User: The target is bacterial TsaE, a tRNA threonylcarbamoyladenosine biosynthesis protein: MPSFISQSSRETTKLGESLAHDFVGGEVLALIGDLGAGKTCLSQGIAKGLGIKKIISSPTFVVMKVYNLKDKPGIKKFCHIDAYRLNSAEDLVAIGALDYLNRADTVTVVEWAEKIKDIWPKDTILIDIKHQTENSRKINIKKGKIKKG

The starting design is a 92-residue minibinder: GRVRAFYIRTPAELRRKSRRLLRAVERAGDPELYAALAEALREIAEIVRARSKEVDFYGWLIDSPRGVVAVNLKREGDRYRLPYRYRRKPPQ

Predicted starting complex, target first:
Amino acid sequence: MPSFISQSSRETTKLGESLAHDFVGGEVLALIGDLGAGKTCLSQGIAKGLGIKKIISSPTFVVMKVYNLKDKPGIKKFCHIDAYRLNSAEDLVAIGALDYLNRADTVTVVEWAEKIKDIWPKDTILIDIKHQTENSRKINIKKGKIKKG
Amino acid sequence: GRVRAFYIRTPAELRRKSRRLLRAVERAGDPELYAALAEALREIAEIVRARSKEVDFYGWLIDSPRGVVAVNLKREGDRYRLPYRYRRKPPQ
Repeated sequence: MPSFISQSSRETTKLGESLAHDFVGGEVLALIGDLGAGKTCLSQGIAKGLGIKKIISSPTFVVMKVYNLKDKPGIKKFCHIDAYRLNSAEDLVAIGALDYLNRADTVTVVEWAEKIKDIWPKDTILIDIKHQTENSRKINIKKGKIKKG
Repeated sequence: GRVRAFYIRTPAELRRKSRRLLRAVERAGDPELYAALAEALREIAEIVRARSKEVDFYGWLIDSPRGVVAVNLKREGDRYRLPYRYRRKPPQ
């Protein structure tokens, strides 16, 4: 079971970029951790590794974006979902997210994935980010189901 | 059903074609949802004006104690498709 120690937001972003280097398409990554743990930094790193310069945050209720990718063989889209505001699988259905979760040409990153159980693919990559010290994080990576529910 | 959709090419078309949804929220007496929906529609207008091809799809979930609106913006060639659903919440 891979476990990493990150000493900064920059190192967390670099880890995300490194993870993306090995993607082939179809990956769904569930980022789990408390507010401020580094989920967004990791998401930005993954996006950067796929050739996206920056995930642009919005001041409104955007919960999902699908980016076009130009330079990754086999991977045409990056789907970013922020489940913080979601309460049920019905919300994911309502925004059309299911169209992207099982596509071989798409990499999907979900922040706050523990908010909704029993919707994510069974081979989802779980990335648990915990504070270790004020400036460091312990990051655990495994495949499996989200058990919260 | 409960999912509706329209197509737009411009912010002006967005304003015109979104009136039905805005009126439905207004008639339901949900000013919190109305204000949040109006803000999201303003953001959609900016995206449509920019015409960027970087992002093909956006999903909004706009929630209040009394109702929820899900709105998508899907780029389809030279136009955008805007599926939406509005659901009132039961009193509790």

Where does it sit on the target?

Advisor: All structures and binding changes here come from computer prediction, not from laboratory measurement. The binder's second strand and the loop before it pair with the target's backbone at F61, V63, M64, V66 and N68. The binder's second helix lies against the target loop carrying T60 and F61, while its third strand meets a target helix at A94 and I95. Each variant is compared with the parent, meaning the best design so far.

User: What does E54S do?

Advisor: Binder E54, in the loop before the second strand, rests against target Y67 and shares a backbone hydrogen bond with N68. The variant ranks about level with the parent and is not kept. Serine retains the backbone bond but gives up the Y67 contact, which suggests that this packing contributes little.

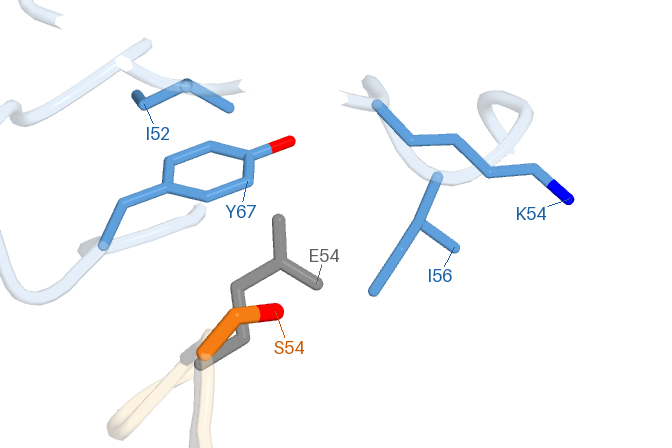
E54S near target I52, K54, I56 and Y67, with the old side chain in gray, the new one in orange and target residues in blue. Each close-up shows one of several predicted models, with close polar atoms joined by dashes; the discussion ignores those that don't recur across predictions.

User: What about D56H, in the second strand?

Advisor: Binder D56 pairs with the backbone of target V66, hydrogen bonds to N68 and forms a salt bridge with K77. Predicted binding is essentially unchanged, so aspartate stays. Histidine keeps the backbone pairing, lies against target V66, K77 and Y100, and hydrogen bonds to Y100. These contacts may make up for the polar ones it loses.

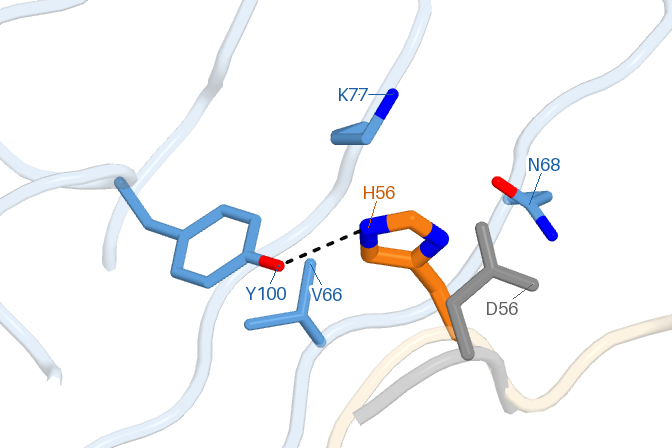
D56H with target V66, N68, K77 and Y100.

User: And D56Q/K74Y?

Advisor: This replaces the same aspartate along with binder K74, a third-strand residue with no consistent target contact. The pair ranks worse. Glutamine hydrogen bonds to target N68 and K77, and tyrosine finds no lasting partner. Binder K53 and E54 lose their backbone bonds to target N68, and binder I62 leaves target F61. A loosened end of the strand pairing could be responsible, but neither substitution can be singled out.

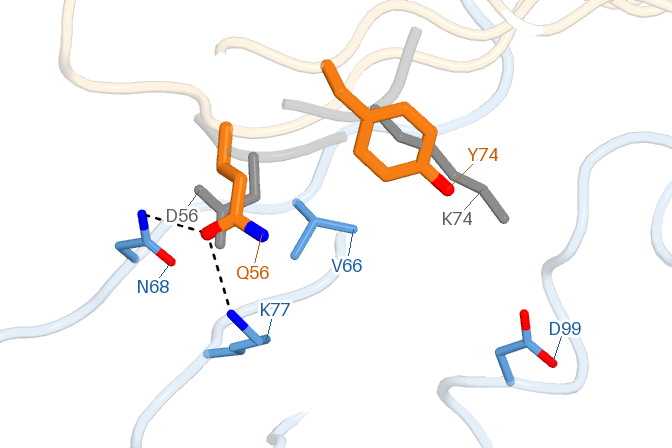
D56Q/K74Y with target V66, N68, K77 and D99.

User: What happens with G59F?

Advisor: Binder G59, midway along the second strand, makes backbone hydrogen bonds with target V63 and M64. The ranking hardly moves, and glycine remains. Phenylalanine preserves both bonds and touches target V63, M64, D91, L92 and I95, while binder R85 gains salt bridges to target E90 and D91. However, binder L61 loses target V63 and I95, and binder A70 loses target A94, so the ring seems to trade one set of contacts for another.

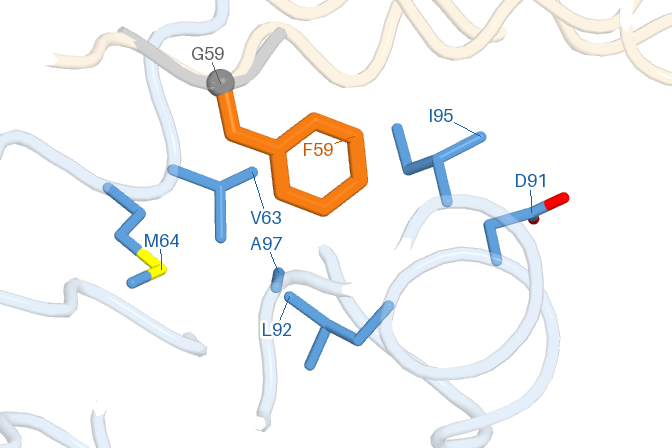
G59F among target V63, M64, D91, L92, I95 and A97.

User: How does A70W fare?

Advisor: Binder A70, in the third strand, touches target A94. This variant ranks much like the parent and is set aside. Tryptophan covers target A94 and I95 and hydrogen bonds to D91, but binder L61 comes away from target L86 and I95, which may cancel the gain.

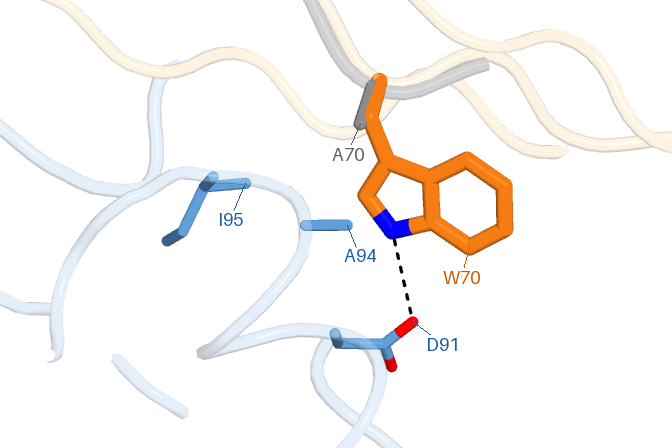
A70W beside target D91, A94 and I95.

User: What about E54P/V55L?

Advisor: Both binder loop residues lean on target Y67, and E54 also has its backbone bond to target N68. The variant is predicted to bind more weakly. Both new side chains reach target I56, and leucine also touches K65 and Y67, but binder positions 53, 54 and 56 all lose their hydrogen bonds to target N68. Proline's missing amide hydrogen and restricted backbone are plausible causes, though leucine may contribute.

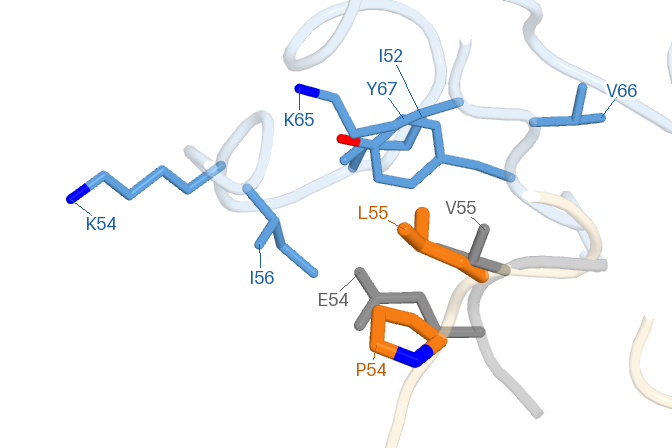
E54P/V55L with target I56, K65, Y67 and their neighbors.

User: What does D56P do?

Advisor: It replaces the binder aspartate that engages target V66, N68 and K77. This variant ranks far worse. Its placement on the target is too uncertain for contacts to be described. Since histidine is tolerated here, losing the charge is an unlikely explanation. More probably proline, which cannot donate a backbone hydrogen bond, disrupts the strand pairing.

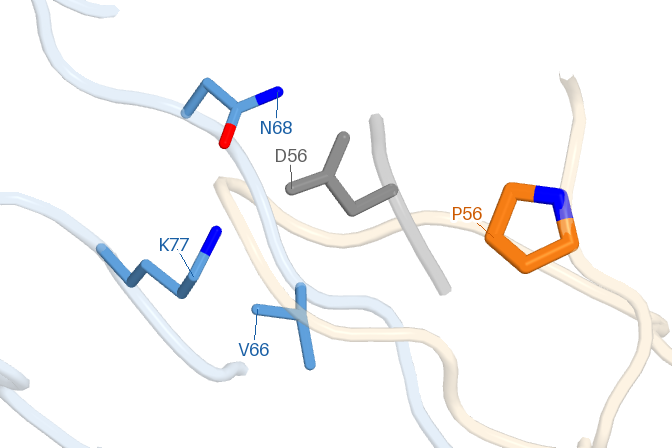
D56P laid onto the parent's pose, with target V66, N68 and K77.

User: And W60H?

Advisor: Binder W60, in the second strand, hydrogen bonds to target T60 and lies against F61 and V62. With histidine, the design ranks worse. The T60 bond and V62 contact survive, but the contact with F61 goes. Elsewhere, binder Y58 gains target I56 and binder A70 loses target A94. The smaller, more polar ring probably covers the hydrophobic target loop less well.

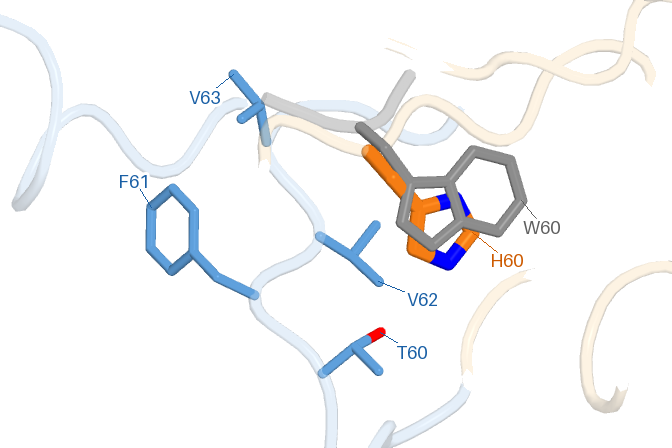
W60H against target T60, F61, V62 and V63.

User: How does G59L/W60L compare?

Advisor: It changes both the binder glycine paired with target V63 and M64 and the tryptophan on the target loop. Predicted binding is weaker. The binder shifts: its L59 pairs with target V66 and touches M64, I95, A97 and Y100, while its L60 meets target K65. The second helix loses contacts with target S58 and T60. The strand appears to slip out of register, though the two substitutions' effects cannot be separated.

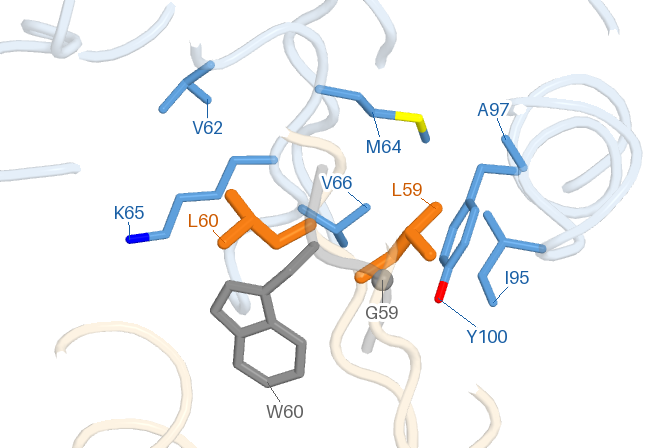
G59L/W60L, with the old binder laid onto the new pose, near target M64, K65, V66, I95 and Y100.

User: What about V55E/K74Q?

Advisor: Binder V55 rests on target Y67, while binder K74 has no regular partner on the target. The variant ranks worse. Glutamate still touches Y67, glutamine makes no persistent contact, and binder E43 stops packing against target T60. The contacts explain little here. Valine may suit the aromatic neighbor better, but both variants that alter K74 rank worse, so that position could matter too.

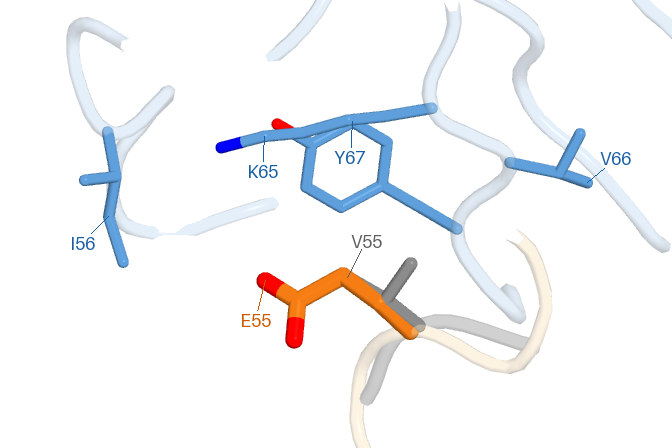
V55E with target I56, K65, V66 and Y67.

User: What happens with A36K?

Advisor: Binder A36, in the second helix, touches target F61. The variant is predicted to bind more tightly and becomes the parent. Lysine touches the same residue and adds no new partner, so the reason is uncertain. Its longer chain may cover more of the ring than a methyl group can.

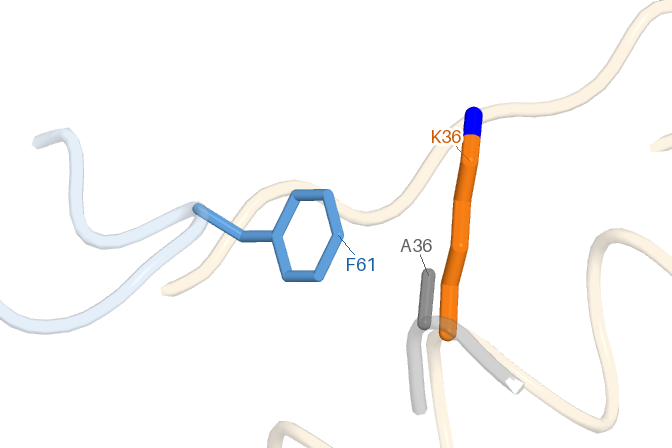
A36K next to target F61.

User: What does A70H do on this parent?

Advisor: It replaces the binder alanine lying against target A94. There is no appreciable change in rank, so the parent stands. Like tryptophan, histidine hydrogen bonds to target D91 and touches A94 and I95. Binder L61 again loses target L86 and I95, and binder R87 loses a salt bridge to target D91, so gains and losses may balance.

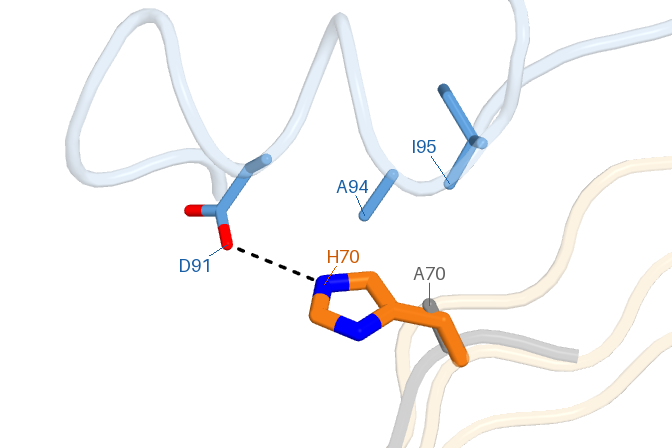
A70H beside target D91, A94 and I95.

User: And K36E?

Advisor: This reverses the charge of the binder lysine resting on target F61. The two designs rank about equally, and lysine is retained. Glutamate also touches F61, although the salt bridge from binder R87 to target D91 disappears. Because either charge serves, side-chain length probably matters more than charge here.

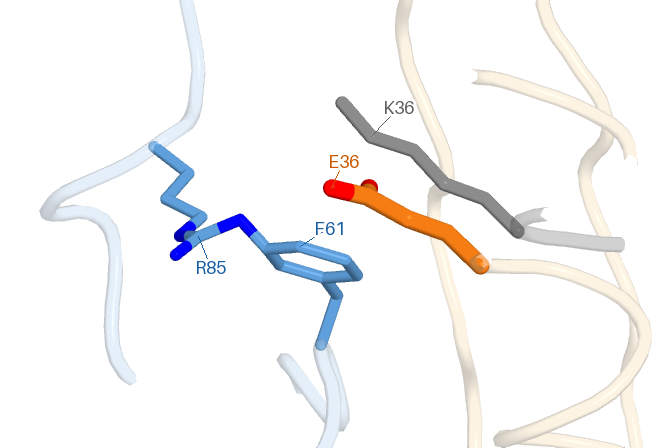
K36E with target F61 and R85.

User: How does F57V/A70H fare?

Advisor: Binder F57, in the second strand, pairs with the backbone of target V66 and touches M64, V66 and Y100, while binder A70 meets target A94. The combination ranks better, and both substitutions join K36 in the parent. Valine keeps the backbone pairing but contacts only V66. Histidine again engages target D91, A94 and I95, while binder L61 loses target I95 and binder R87 its salt bridge.

Since A70H alone makes no clear difference, the gain seems to need F57V, by itself or together with histidine. Valine's preference for strands may help, but the contacts do not show why it is favored.

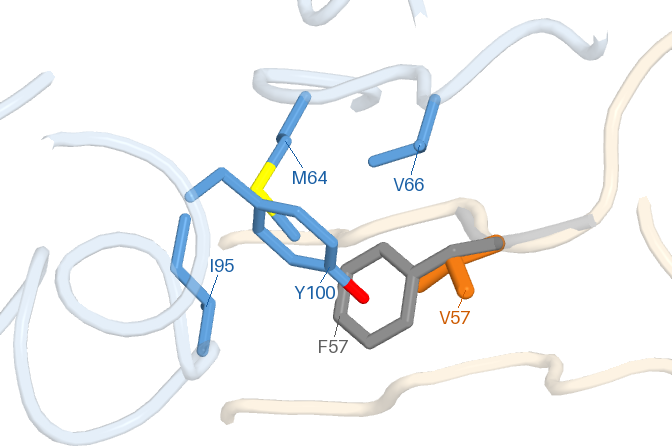
F57V among target M64, V66, I95 and Y100.

User: What about E39M?

Advisor: In the parent, binder E39 reaches from the second helix to target T60 and F61. Predicted binding stays about the same, and the substitution is not carried forward. Methionine touches only F61. Binder K53 and D56 lose hydrogen bonds to target N68, and binder L61 leaves target L86. Added hydrophobicity here seems to bring no net benefit.

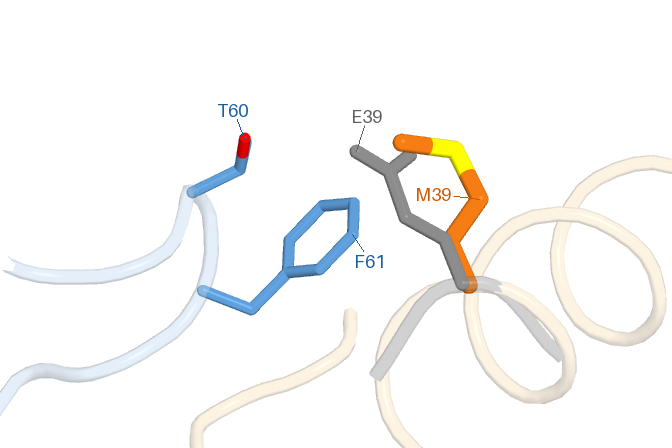
E39M beside target T60 and F61.

User: What does P83R do?

Advisor: Binder P83 lies in the fourth strand and makes no sustained contact with the target. The variant ranks better and becomes the parent. Arginine has no stable target partner either, though binder L61 gains a backbone hydrogen bond to target R85. The effect is presumably indirect, perhaps because removing proline lets the binder's sheet form more regularly.

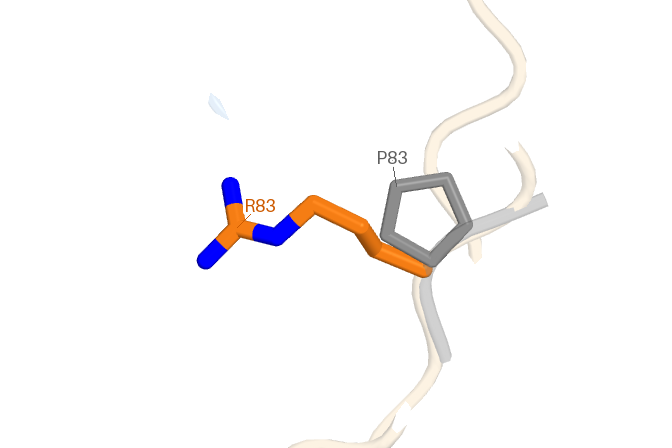
P83R, with no target residue close enough to be drawn.

User: Which design ranks best overall?

Advisor: The one carrying A36K/F57V/A70H/P83R, which ranks far better than the start and has a confidently predicted interface: GRVRAFYIRTPAELRRKSRRLLRAVERAGDPELYAKLAEALREIAEIVRARSKEVDVYGWLIDSPRGVVHVNLKREGDRYRLRYRYRRKPPQ

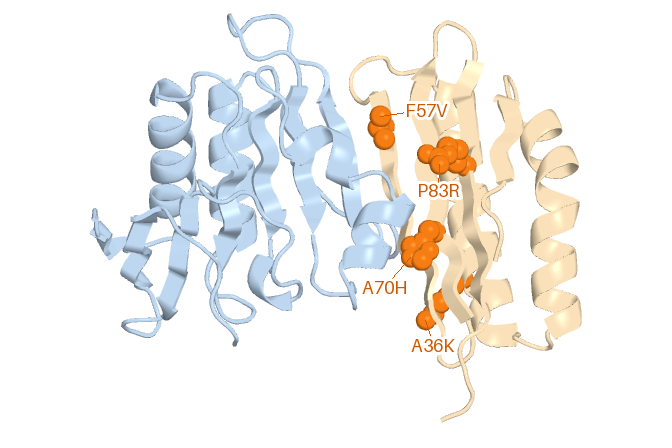
The whole final complex, with the target in pale blue, the binder in pale orange and the side chains that differ from the start as orange spheres.

User: So what does this target want from a binder?

Advisor: The predictions favor intact backbone pairing between binder positions 53 to 61 and the target stretch from F61 to N68. Along it, binder position 54 accepts glutamate or serine, 56 aspartate or histidine, and 59 glycine or phenylalanine. Valine is favored at 57, at least with histidine at 70 facing target D91, A94 and I95.

Around target F61, they favor a large aromatic residue at binder position 60 and a long side chain of either charge at 36. Binder L61 supplies hydrophobic contact with target V63 and L86. Away from the interface, arginine is preferred to proline at binder position 83.

They argue most strongly against proline at binder position 56, and also against shrinking W60 and against the pairs E54P/V55L, D56Q/K74Y and V55E/K74Q. Extra bulk at 59 or 70 alone displaces existing contacts and brings no predicted gain in binding.